Editing a nanobody against dephospho-CoA kinase

The target is dephospho-CoA kinase from a Bacteroidota bacterium, the enzyme that completes coenzyme A synthesis. The site is built mostly from helices and loops, and it mixes charged side chains with hydrophobic patches.

Target sequence: MLRIAITGNIGTGKSTVCKVFESLGINVYYADTEARKFYRNKDVIMAVKQLFGAEVFNKDDILNASALASLVFGNPDKLQQLNAIIHPLVLDDFLQWADQQPEAKYILYESALLFESGFYKHFDKNILVTAPASLAKSRVISRDGLSEEEFDARKSRQIPQNELIIKADIILENDEKVPLIPRILEVHQGFNSL

Starting nanobody (VHH, 122 residues): QVQLQESGGGLVQAGGSLRLSCAASGNIFGYDEIGWYRQAPGKEREFVAGIYYDGRTRYADSVKGRFTISRDNAKNTVYLQMNSLKPEDTAVYYCAVREPSTISPDTPYSYWGQGTQVTVSS

The two are predicted to dock like this:
């Protein structure tokens, strides 16, 4: 069973692409969603507090994600320390999830930080969802009600799209000009023939 | 897991008011944000208003000064007071919660309500 990763910068619509694959019967592991449970684990909370301070959690031990992001992005050593806690948990959880899936030609792993984390090394192929920068920005600001400053802060956590294009195996353009679904079907058929 | 139930939608004339309620079946105290979203026919779902864990609020530009989000922690309920309604406010209104996120820049919402229809006639 092939392990296929899918990523994209904020606002490119990678979750929408994943839902199309799901409608084709493909199982998707939504890594950013699934990782939330690890930040509720007592041992993880203690380790993160020791590395980054107790203030990255509130009084109920709920993660302040913006505070933690501010500490680790732009600091490679701190990001590596956080990843050393989180990555083994994500990998084990993904592998257990994968073993429970019905037999298929491939499965999808969805993450916004696939290349930034180095996690791409665990997959047979990597898909990048792209969009024009202005379109991606307007989508997120309308969808999530962010200021431009909040959008820019979130986008800065990711490798720029023009650099990601060089790293990915497959590009899916979500620009509202070229039909996306026919391209997804072509990719799907390509994986089913391997 | 949390279940969300919206109420208070209906038909109202332009310039009128409605108050939407979002009742939660579980503890919403630990969520990052509780918000209202809307979807008009043929359009994408868009943000309307949100209230953070610490009580800070935010609004879409199209509703600032007309809509007010509030929460009653004792009732585990979030409200959207909608004043000076316009035909352009016609949509299905959803409440949603965001579980405490990771450091990912794009964290999807965890739970959505079923929605309540708001129709503003001219």
């Amino acid at each position: 069973m092939l392990r296929i990763a899918i990523t994209g910068n904020i606002g490119t619509g990678k979750s929408t692409v994943c839902k199309v694959f799901e409608s084709l019967g493909i199982n998707v592991y939504y890594a950013d969603t699934e990782a939330r449970k690890f930040y509720r684990n007592k041992d993880v909370i203690m380790a993160v507090k020791q590395l980054f301070g107790a203030e990255v959690f509130n009084k109920d031990d709920i993660l302040n994600a913006s505070a933690l992001a501010s500490l680790v992005f732009g600091n490679p050593d701190k990001l590596q320390q956080l990843n050393a806690i989180i990555h083994p948990l994500v990998l084990d959880d993904f592998l257990q999830w994968a073993d429970q899936q019905p037999e298929a030609k491939y499965i999808l792993y969805e993450s916004a930080l696939l290349f930034e984390s180095g996690f791409y090394k665990h997959f047979d192929k990597n898909i990048l969802v792209t969009a024009p920068a202005s379109l991606a920005k307007s989508r997120v600001i309308s969808r999530d009600g962010l200021s431009e400053e909040e959008f820019d802060a979130r986008k800065s956590r990711q490798i720029p799209q023009n650099e990601l294009i060089i790293k990915a195996d497959i590009i899916l353009e979500n620009d509202e000009k070229v039909p996306l679904i026919p391209r997804i079907l072509e990719v799907h058929q390509g994986f089913n023939s391997l | 897991q949390v279940q969300l139930q919206e109420s208070g939608g209906g038909l109202v004339q332009a310039g009128g008011s409605l108050r939407l309620s979002c009742a939660a079946s579980g503890n919403i105290f630990g969520y990052d944000e509780i918000g209202w979203y809307r979807q008009a026919p043929g359009k994408e779902r868009e943000f309307v208003a949100g209230i953070y864990y610490d009580g800070r609020t935010r609004y879409a530009d199209s509703v600032k000064g007309r809509f007010t989000i509030s929460r009653d922690n004792a009732k585990n309920t979030v409200y959207l007071q909608m004043n000076s309604l316009k035909p352009e406010d016609t949509a299905v209104y959803y409440c949603a919660v965001r579980e405490p996120s990771t450091i990912s820049p794009d964290t999807p919402y965890s739970y959505w309500g079923q929605g309540t229809q708001v129709t503003v006639s001219s």

All structures and changes in binding described here are computed predictions, and none is confirmed by measurement. Numbering runs sequentially along each chain, without an antibody scheme.

At the start, the binder's CDR3 loop makes most of the contacts, while its framework Phe47 and CDR2 Arg58 meet the target stretch from Ser142 to Gly145. Each round edits the parent sequence, meaning the best binder so far.

1. What does p.Gly30Ala/p.Ser104Gly/p.Pro105Asn, spanning CDR1 and CDR3, do? Result: Computed binding goes down, and the parent sequence stays. In the parent, Gly30 grazes target Ile62, Ser104 hydrogen-bonds to target Asp32, and Pro105 rests against target Ala112, Leu113, Arg154, Arg157 and Gln158. The variant cannot be placed reliably. A lost hydroxyl and a looser loop may contribute, but no edit is isolated.

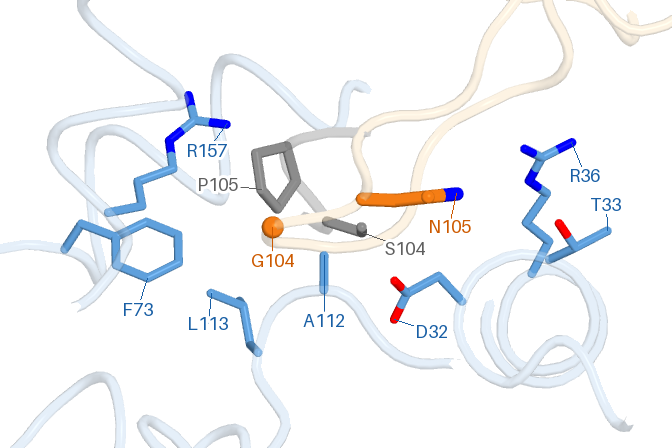
Edits p.Ser104Gly/p.Pro105Asn, with old side chains gray, new ones orange, and target residues including Asp32, Leu113 and Arg157 blue. Dashes in these pictures mark polar contacts in a single prediction; some don't hold up in repeat predictions, and the text doesn't count them.

2. How does p.Glu99Arg/p.Ile103Val in CDR3 fare? Result: It is predicted to bind worse and is dropped. Binder Glu99 forms salt bridges with target Arg36 and Arg40, and Ile103 sits among target Leu68, Ala69, Phe73 and Leu82. The new pose is uncertain, so charge repulsion and reduced hydrophobic contact are only possible explanations.

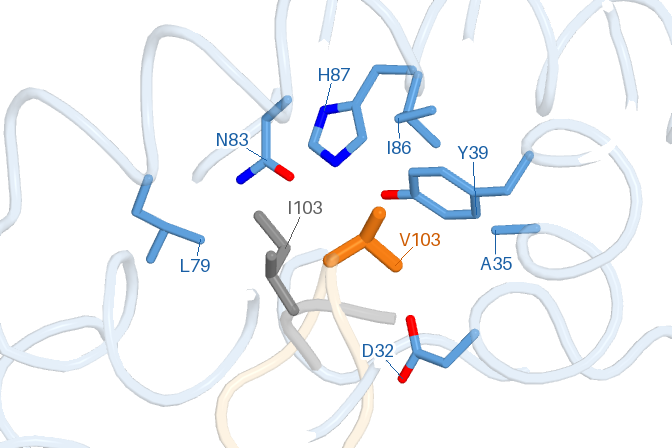
Edit p.Ile103Val with target Ala35, Tyr39 and Ile86.

3. What follows from p.Pro105Lys alone? Result: Predicted affinity falls, so proline stays. A compact ring beside target Leu113, Arg154 and Arg157 becomes a long, positive side chain, and no dependable pose emerges. Lysine may be a poor neighbor for those arginines.

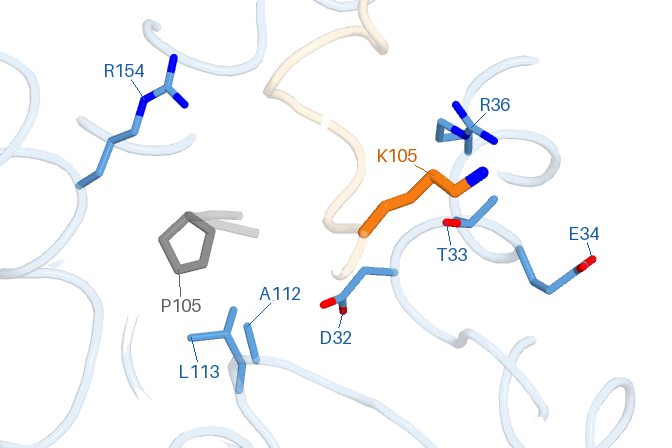
Edit p.Pro105Lys laid onto the earlier design's pose, with target Ala112, Leu113 and Arg154.

4. What is the effect of p.Asp106Met in CDR3? Result: The predicted effect is negative, and the edit is discarded. Binder Asp106 touches target Ile10 and forms salt bridges with target Lys14 and Arg143. Neutral methionine cannot pair with those charges, which plausibly explains the loss, although its own contacts are unresolved.

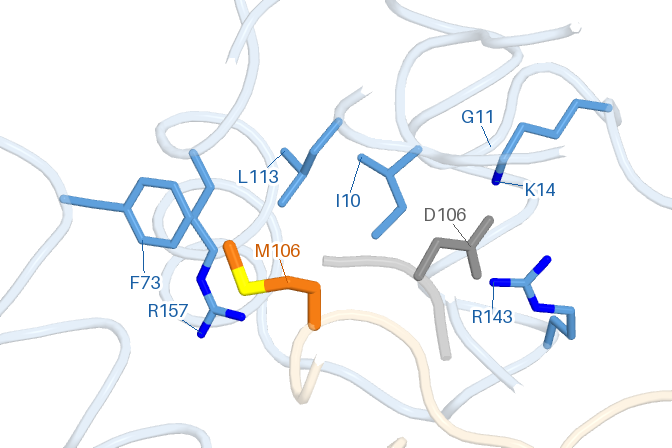
Edit p.Asp106Met laid onto the earlier design's pose, with target Ile10, Lys14 and Arg143.

5. How does p.Glu99Gln/p.Ile103Tyr/p.Pro105Gln compare? Result: Predicted binding is reduced, and the parent sequence stands. These edits remove the charge paired with target Arg36 and Arg40, enlarge the side chain beside target Phe73, and replace the ring against target Leu113. Without a trustworthy pose or separate edits, the cause remains open.

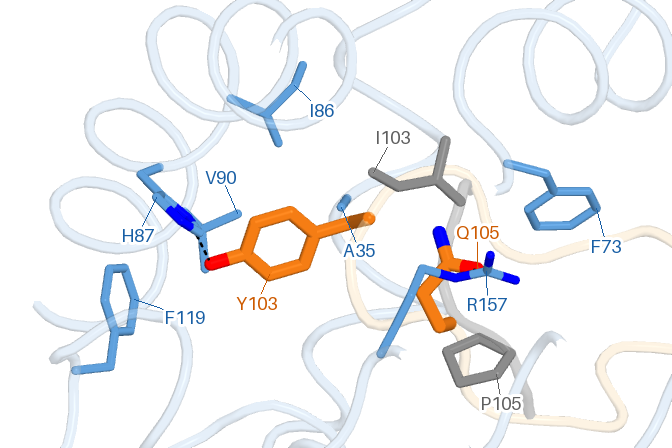
Edits p.Ile103Tyr/p.Pro105Gln with target Phe73, Ile86, His87 and Arg157.

6. What happens with p.Pro100Ile in CDR3? Result: Predicted affinity rises, and this becomes the parent sequence. Where proline touches target Ile62, isoleucine lies against target Ala65 and Ser66 and makes a backbone hydrogen bond to target Arg36. The pose shifts: binder Asp32 gains a salt bridge to target Arg36, while binder Asp106 loses its bridge to target Lys14. Freeing the backbone while keeping a nonpolar side chain may let the loop settle better.

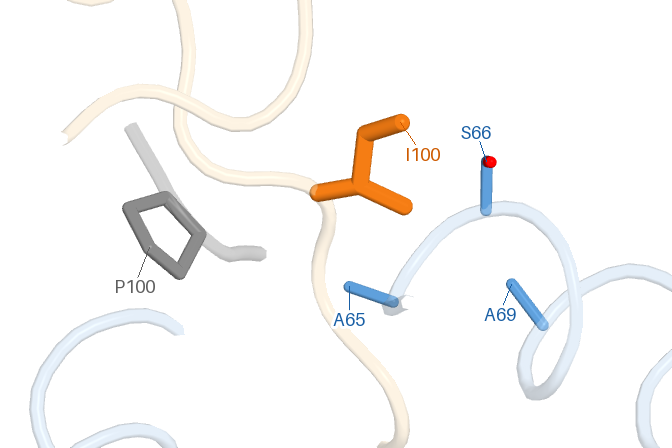
Edit p.Pro100Ile, with the old binder laid onto the new pose beside target Ala65, Ser66 and Ala69.

7. What does p.Pro105Gly do to this parent? Result: Computed binding goes down sharply, and the edit is dropped. Proline here contacts target Phe73, Arg154 and Gln158, with a backbone hydrogen bond to Arg154. Glycine offers only a backbone bond to target Arg157. The pose moves, and binder Arg45 and Phe47 lose their bonds to target Ser142. In this version of the loop, proline may help hold the wider interface in place.

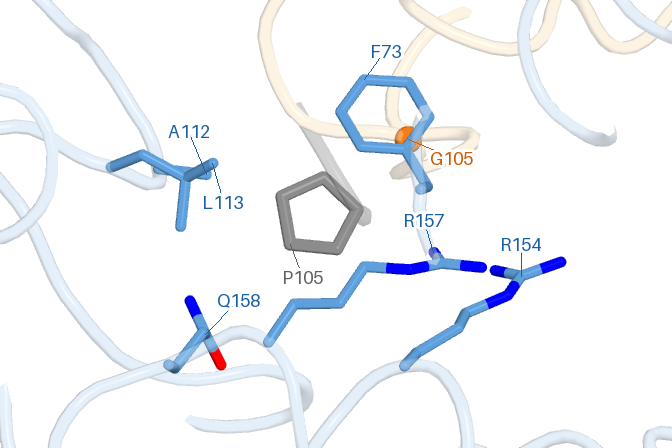
Edit p.Pro105Gly with target Phe73, Arg154, Arg157 and Gln158.

8. How does p.Ser110Leu in CDR3 fare? Result: Predicted binding is essentially unchanged, so the parent sequence stays. Serine has no lasting contact, and leucine only brushes target Asp144. Backbone hydrogen bonds from binder Arg45 to target Ser142 and from binder Ile100 to target Arg36 disappear, at little apparent net cost.

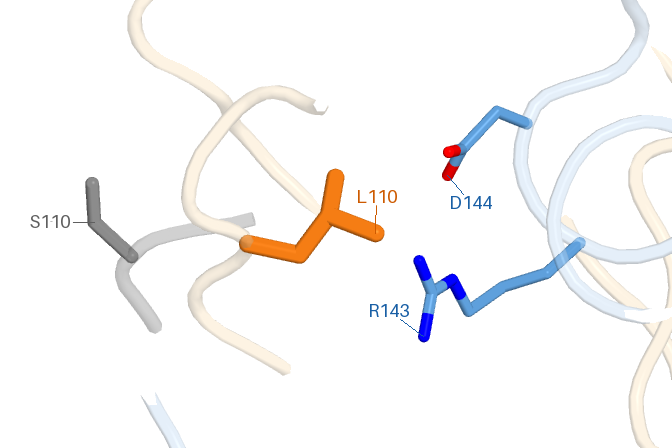
Edit p.Ser110Leu with target Arg143 and Asp144.

9. What comes of p.Ile100Val/p.Pro105Thr? Result: The variant is predicted to bind much worse and is set aside. Valine only skims target Ala65, Ala69 and Arg154, lacking isoleucine's closer fit at Ala65 and Ser66. Threonine hydrogen-bonds to target Gln158 but gives up proline's contact with target Phe73. Poorer packing at either position could be responsible, even though binder Asp106 regains its bridge to target Lys14.

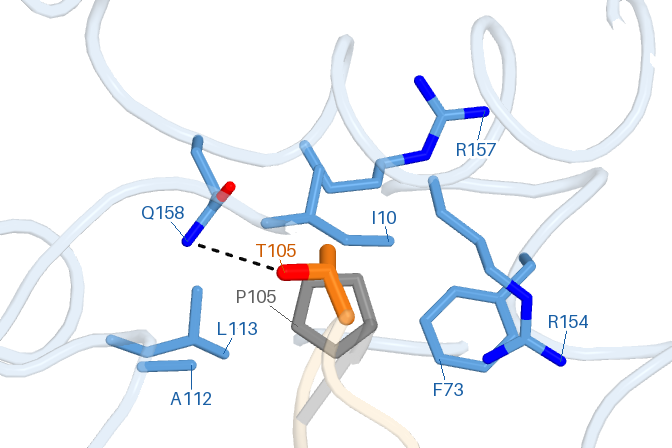
Edit p.Pro105Thr with target Phe73, Arg154 and Gln158.

10. What is the effect of p.Asp106Tyr? Result: Predicted affinity falls steeply, and aspartate stays. In this parent, it touches target Ile10, hydrogen-bonds to the backbone of target Gly11 and pairs with target Arg143. The variant's placement is unreliable. Together with round 4, this suggests that a small acid suits this spot better than a bulky neutral residue.

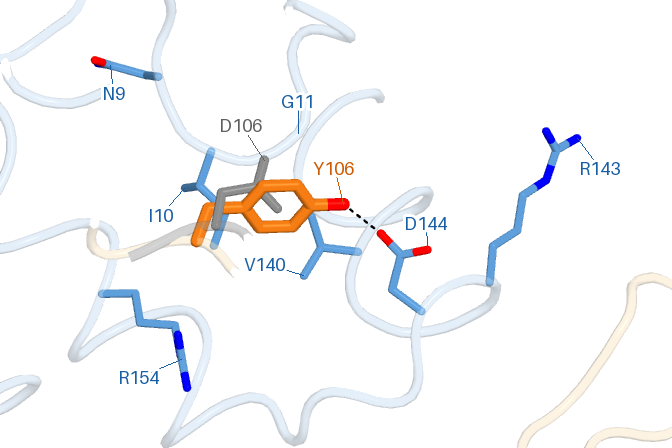
Edit p.Asp106Tyr with target Ile10, Gly11 and Arg143.

11. How does p.Ile103Tyr/p.Thr107Ile/p.Pro108Ile, all in CDR3, compare? Result: Computed binding goes up greatly, giving a new parent sequence. Binder Thr107 and Pro108 hardly reach the target. In the shifted pose, Ile107 lies against target Asp144, Leu146 and Arg154, and Ile108 against target Asp32. Tyr103 contacts only target Ala35, whereas Ile103 also reaches target Asp32 and Ile86. Binder Glu99 gains a salt bridge to target Arg36. Fuller packing by the new isoleucines is a plausible reason, but the gain belongs to the three edits together.

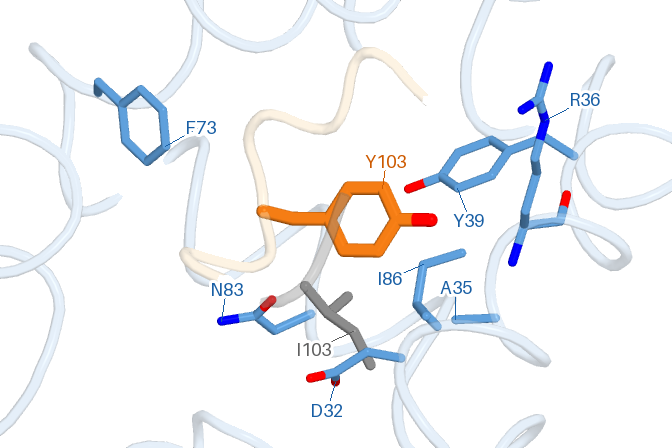
Edit p.Ile103Tyr with target Asp32, Ala35 and Ile86.

12. What follows from p.Tyr31Lys/p.Ser104Asp/p.Ile107Leu? Result: The predicted effect is strongly negative, and none is kept. In the parent, CDR1 Tyr31 contacts target Asn58, Ile62, Leu63 and Asn64, Ser104 hydrogen-bonds to target Asp32, and Ile107 meets target Leu146 and its neighbors. No clear pose emerges. Repulsion between the new aspartate and target Asp32 is one possibility, and disturbed packing at the other positions is another.

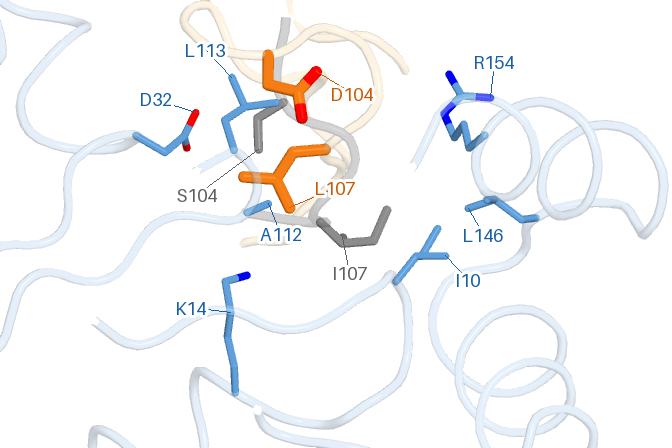
Edits p.Ser104Asp/p.Ile107Leu with target Asp32, Leu146 and Arg154.

13. What does p.Arg98Phe in CDR3 do? Result: Predicted binding is greatly reduced, so arginine stays. Its only noted interaction is proximity to the like-charged target Arg154, and the variant cannot be positioned with confidence. The contacts do not explain this loss.

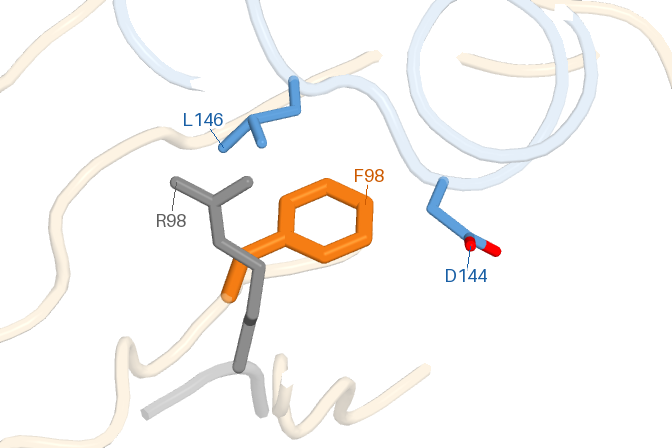
Edit p.Arg98Phe with target Asp144 and Leu146.

14. How does p.Asp32Ser/p.Arg58Glu/p.Thr102Glu, one edit in each CDR, fare? Result: It is predicted to bind far worse and is discarded. In the parent, binder Asp32 pairs with target Arg36, Arg58 hydrogen-bonds to the backbone of target Asp144 and Gly145, and Thr102 touches target Ala69. The new contacts are undetermined, but serine cannot keep the salt bridge and glutamate cannot replace arginine as a hydrogen-bond donor. Any of the edits may contribute.

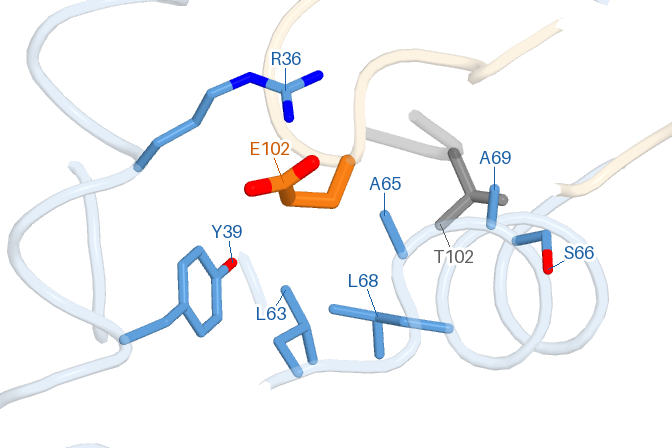
Edit p.Thr102Glu with target Tyr39, Ala65, Leu68 and Ala69.

15. What happens with p.Tyr103Asp? Result: Computed binding stays about level, and the parent sequence is retained. Tyrosine's contact with target Ala35 gives way to glancing contacts with target Leu79, Asn83, Ile86 and Leu113. Tolerance of so different a residue suggests that the aromatic ring is not essential in this parent.

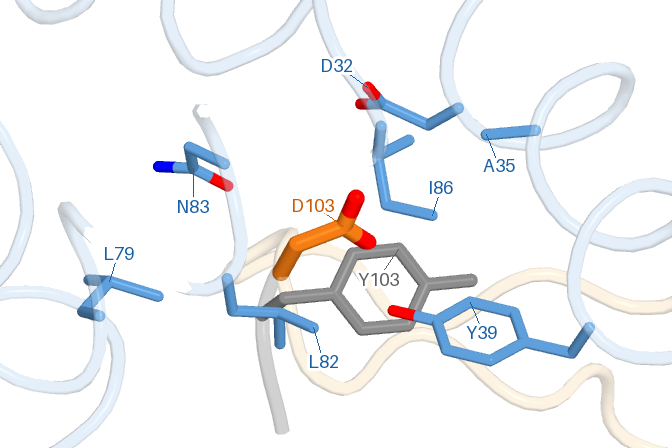
Edit p.Tyr103Asp with target Ala35, Leu79, Asn83 and Ile86.

16. What comes of p.Pro105Gly/p.Ser110Leu? Result: Predicted binding is improved, and both edits enter the parent sequence. Glycine gives up proline's packing against target Ala112, Leu113, Arg154 and Gln158 but keeps the backbone bond to Arg154. Leucine rests against target Arg36, which serine scarcely reaches. Binder Asp32 gains a hydrogen bond to target Ser66, and binder Arg98 gains one to the backbone of target Asp144. Neither edit helps alone in rounds 7 and 8, so the gain may depend on their pairing or on the loop as reshaped in round 11.

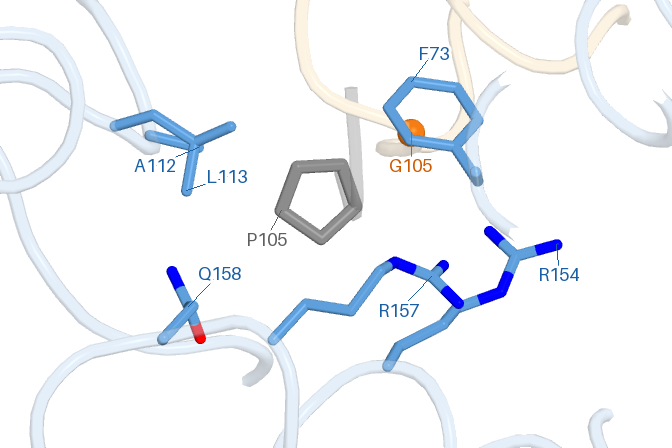
Edit p.Pro105Gly with target Ala112, Leu113, Arg154 and Gln158.

17. What is the effect of p.Tyr53Arg/p.Arg98Gly/p.Ser101Arg? Result: Predicted affinity falls a long way, and the parent sequence stands. In CDR2, a tyrosine grazing target Asn64 becomes an arginine that bonds to the backbone of target Leu63 but approaches target Arg36. Gly98 loses the bond to target Asp144. Arg101 trades serine's hydrogen bond to target Asp32 for one to target Thr33 and a salt bridge to target Glu110, while nearing target Lys14. Binder Glu99 also loses its bridge to target Arg36. Repulsion and lost bonds may outweigh the new contacts.

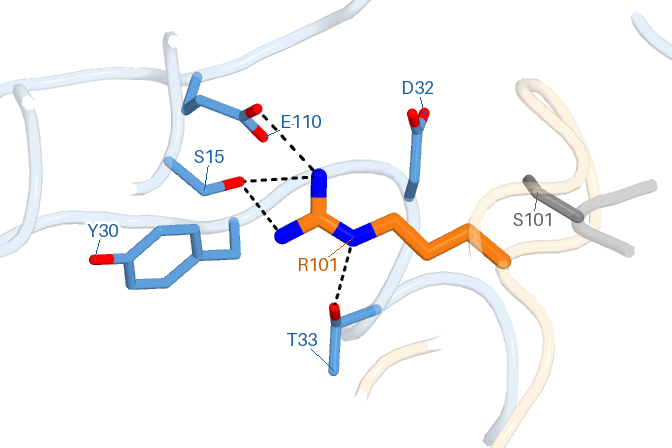
Edit p.Ser101Arg with target Asp32, Thr33 and Glu110.

18. How does p.Asp32Ser/p.Ile100His/p.Ser101Thr compare? Result: Computed binding goes down heavily, and the edits are dropped. Binder position 32 loses its hydrogen bond to target Ser66. His100 meets target Leu146 instead of the Ala65, Ser66 and Ala69 patch covered by isoleucine. Thr101 preserves serine's bond to target Asp32, which suggests, without isolating it, that the trouble lies in leaving that patch.

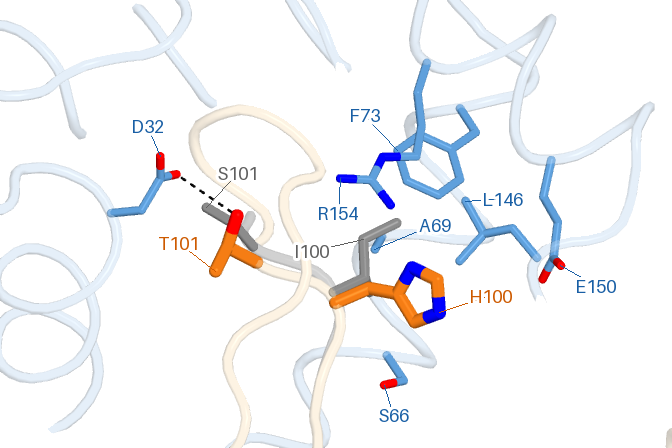
Edits p.Ile100His/p.Ser101Thr with target Asp32, Ser66, Ala69 and Leu146.

The best design overall comes from round 16 and carries p.Pro100Ile/p.Ile103Tyr/p.Pro105Gly/p.Thr107Ile/p.Pro108Ile/p.Ser110Leu. It is predicted to bind far better than the start, with a confidently modelled interface.

Final sequence: QVQLQESGGGLVQAGGSLRLSCAASGNIFGYDEIGWYRQAPGKEREFVAGIYYDGRTRYADSVKGRFTISRDNAKNTVYLQMNSLKPEDTAVYYCAVREISTYSGDIIYLYWGQGTQVTVSS

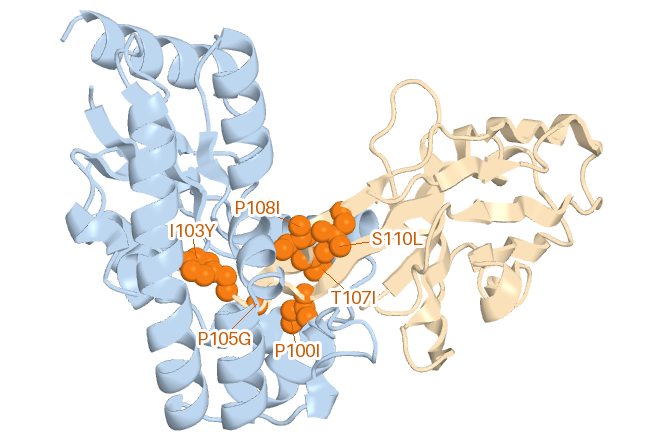
The whole final complex, with the target pale blue, the binder pale orange and side chains that differ from the start as orange spheres.

The predictions favor a CDR3 that combines nonpolar packing with well-placed acids. Binder Ile100, against target Ala65, Ser66 and Ala69, is the only gain traced to a single edit. Ile107 beside target Leu146, and Ile108 and Leu110 beside target Arg36, are supported only in combinations. A small acid is favored at binder position 106, which pairs with target Lys14 in the final model, and arginine is favored over phenylalanine at 98.

With less direct support, the predictions favor keeping binder Glu99 opposite target Arg36, small hydroxyl side chains at 101 and 104 for target Asp32, and binder Asp32 against target Ser66. Binder Phe47 and Arg58 hold the target backbone at Ser142 and Gly145. Binder Tyr103 ends up among target Ile86, His87 and Val90, though an earlier parent tolerates aspartate there.

The predictions disfavor bulky neutral residues at 106, added positive charge near the target's lysine and arginines, and edit sets that pull position 100 off its patch. At 105, the choice between proline and glycine appears to depend on the rest of the loop.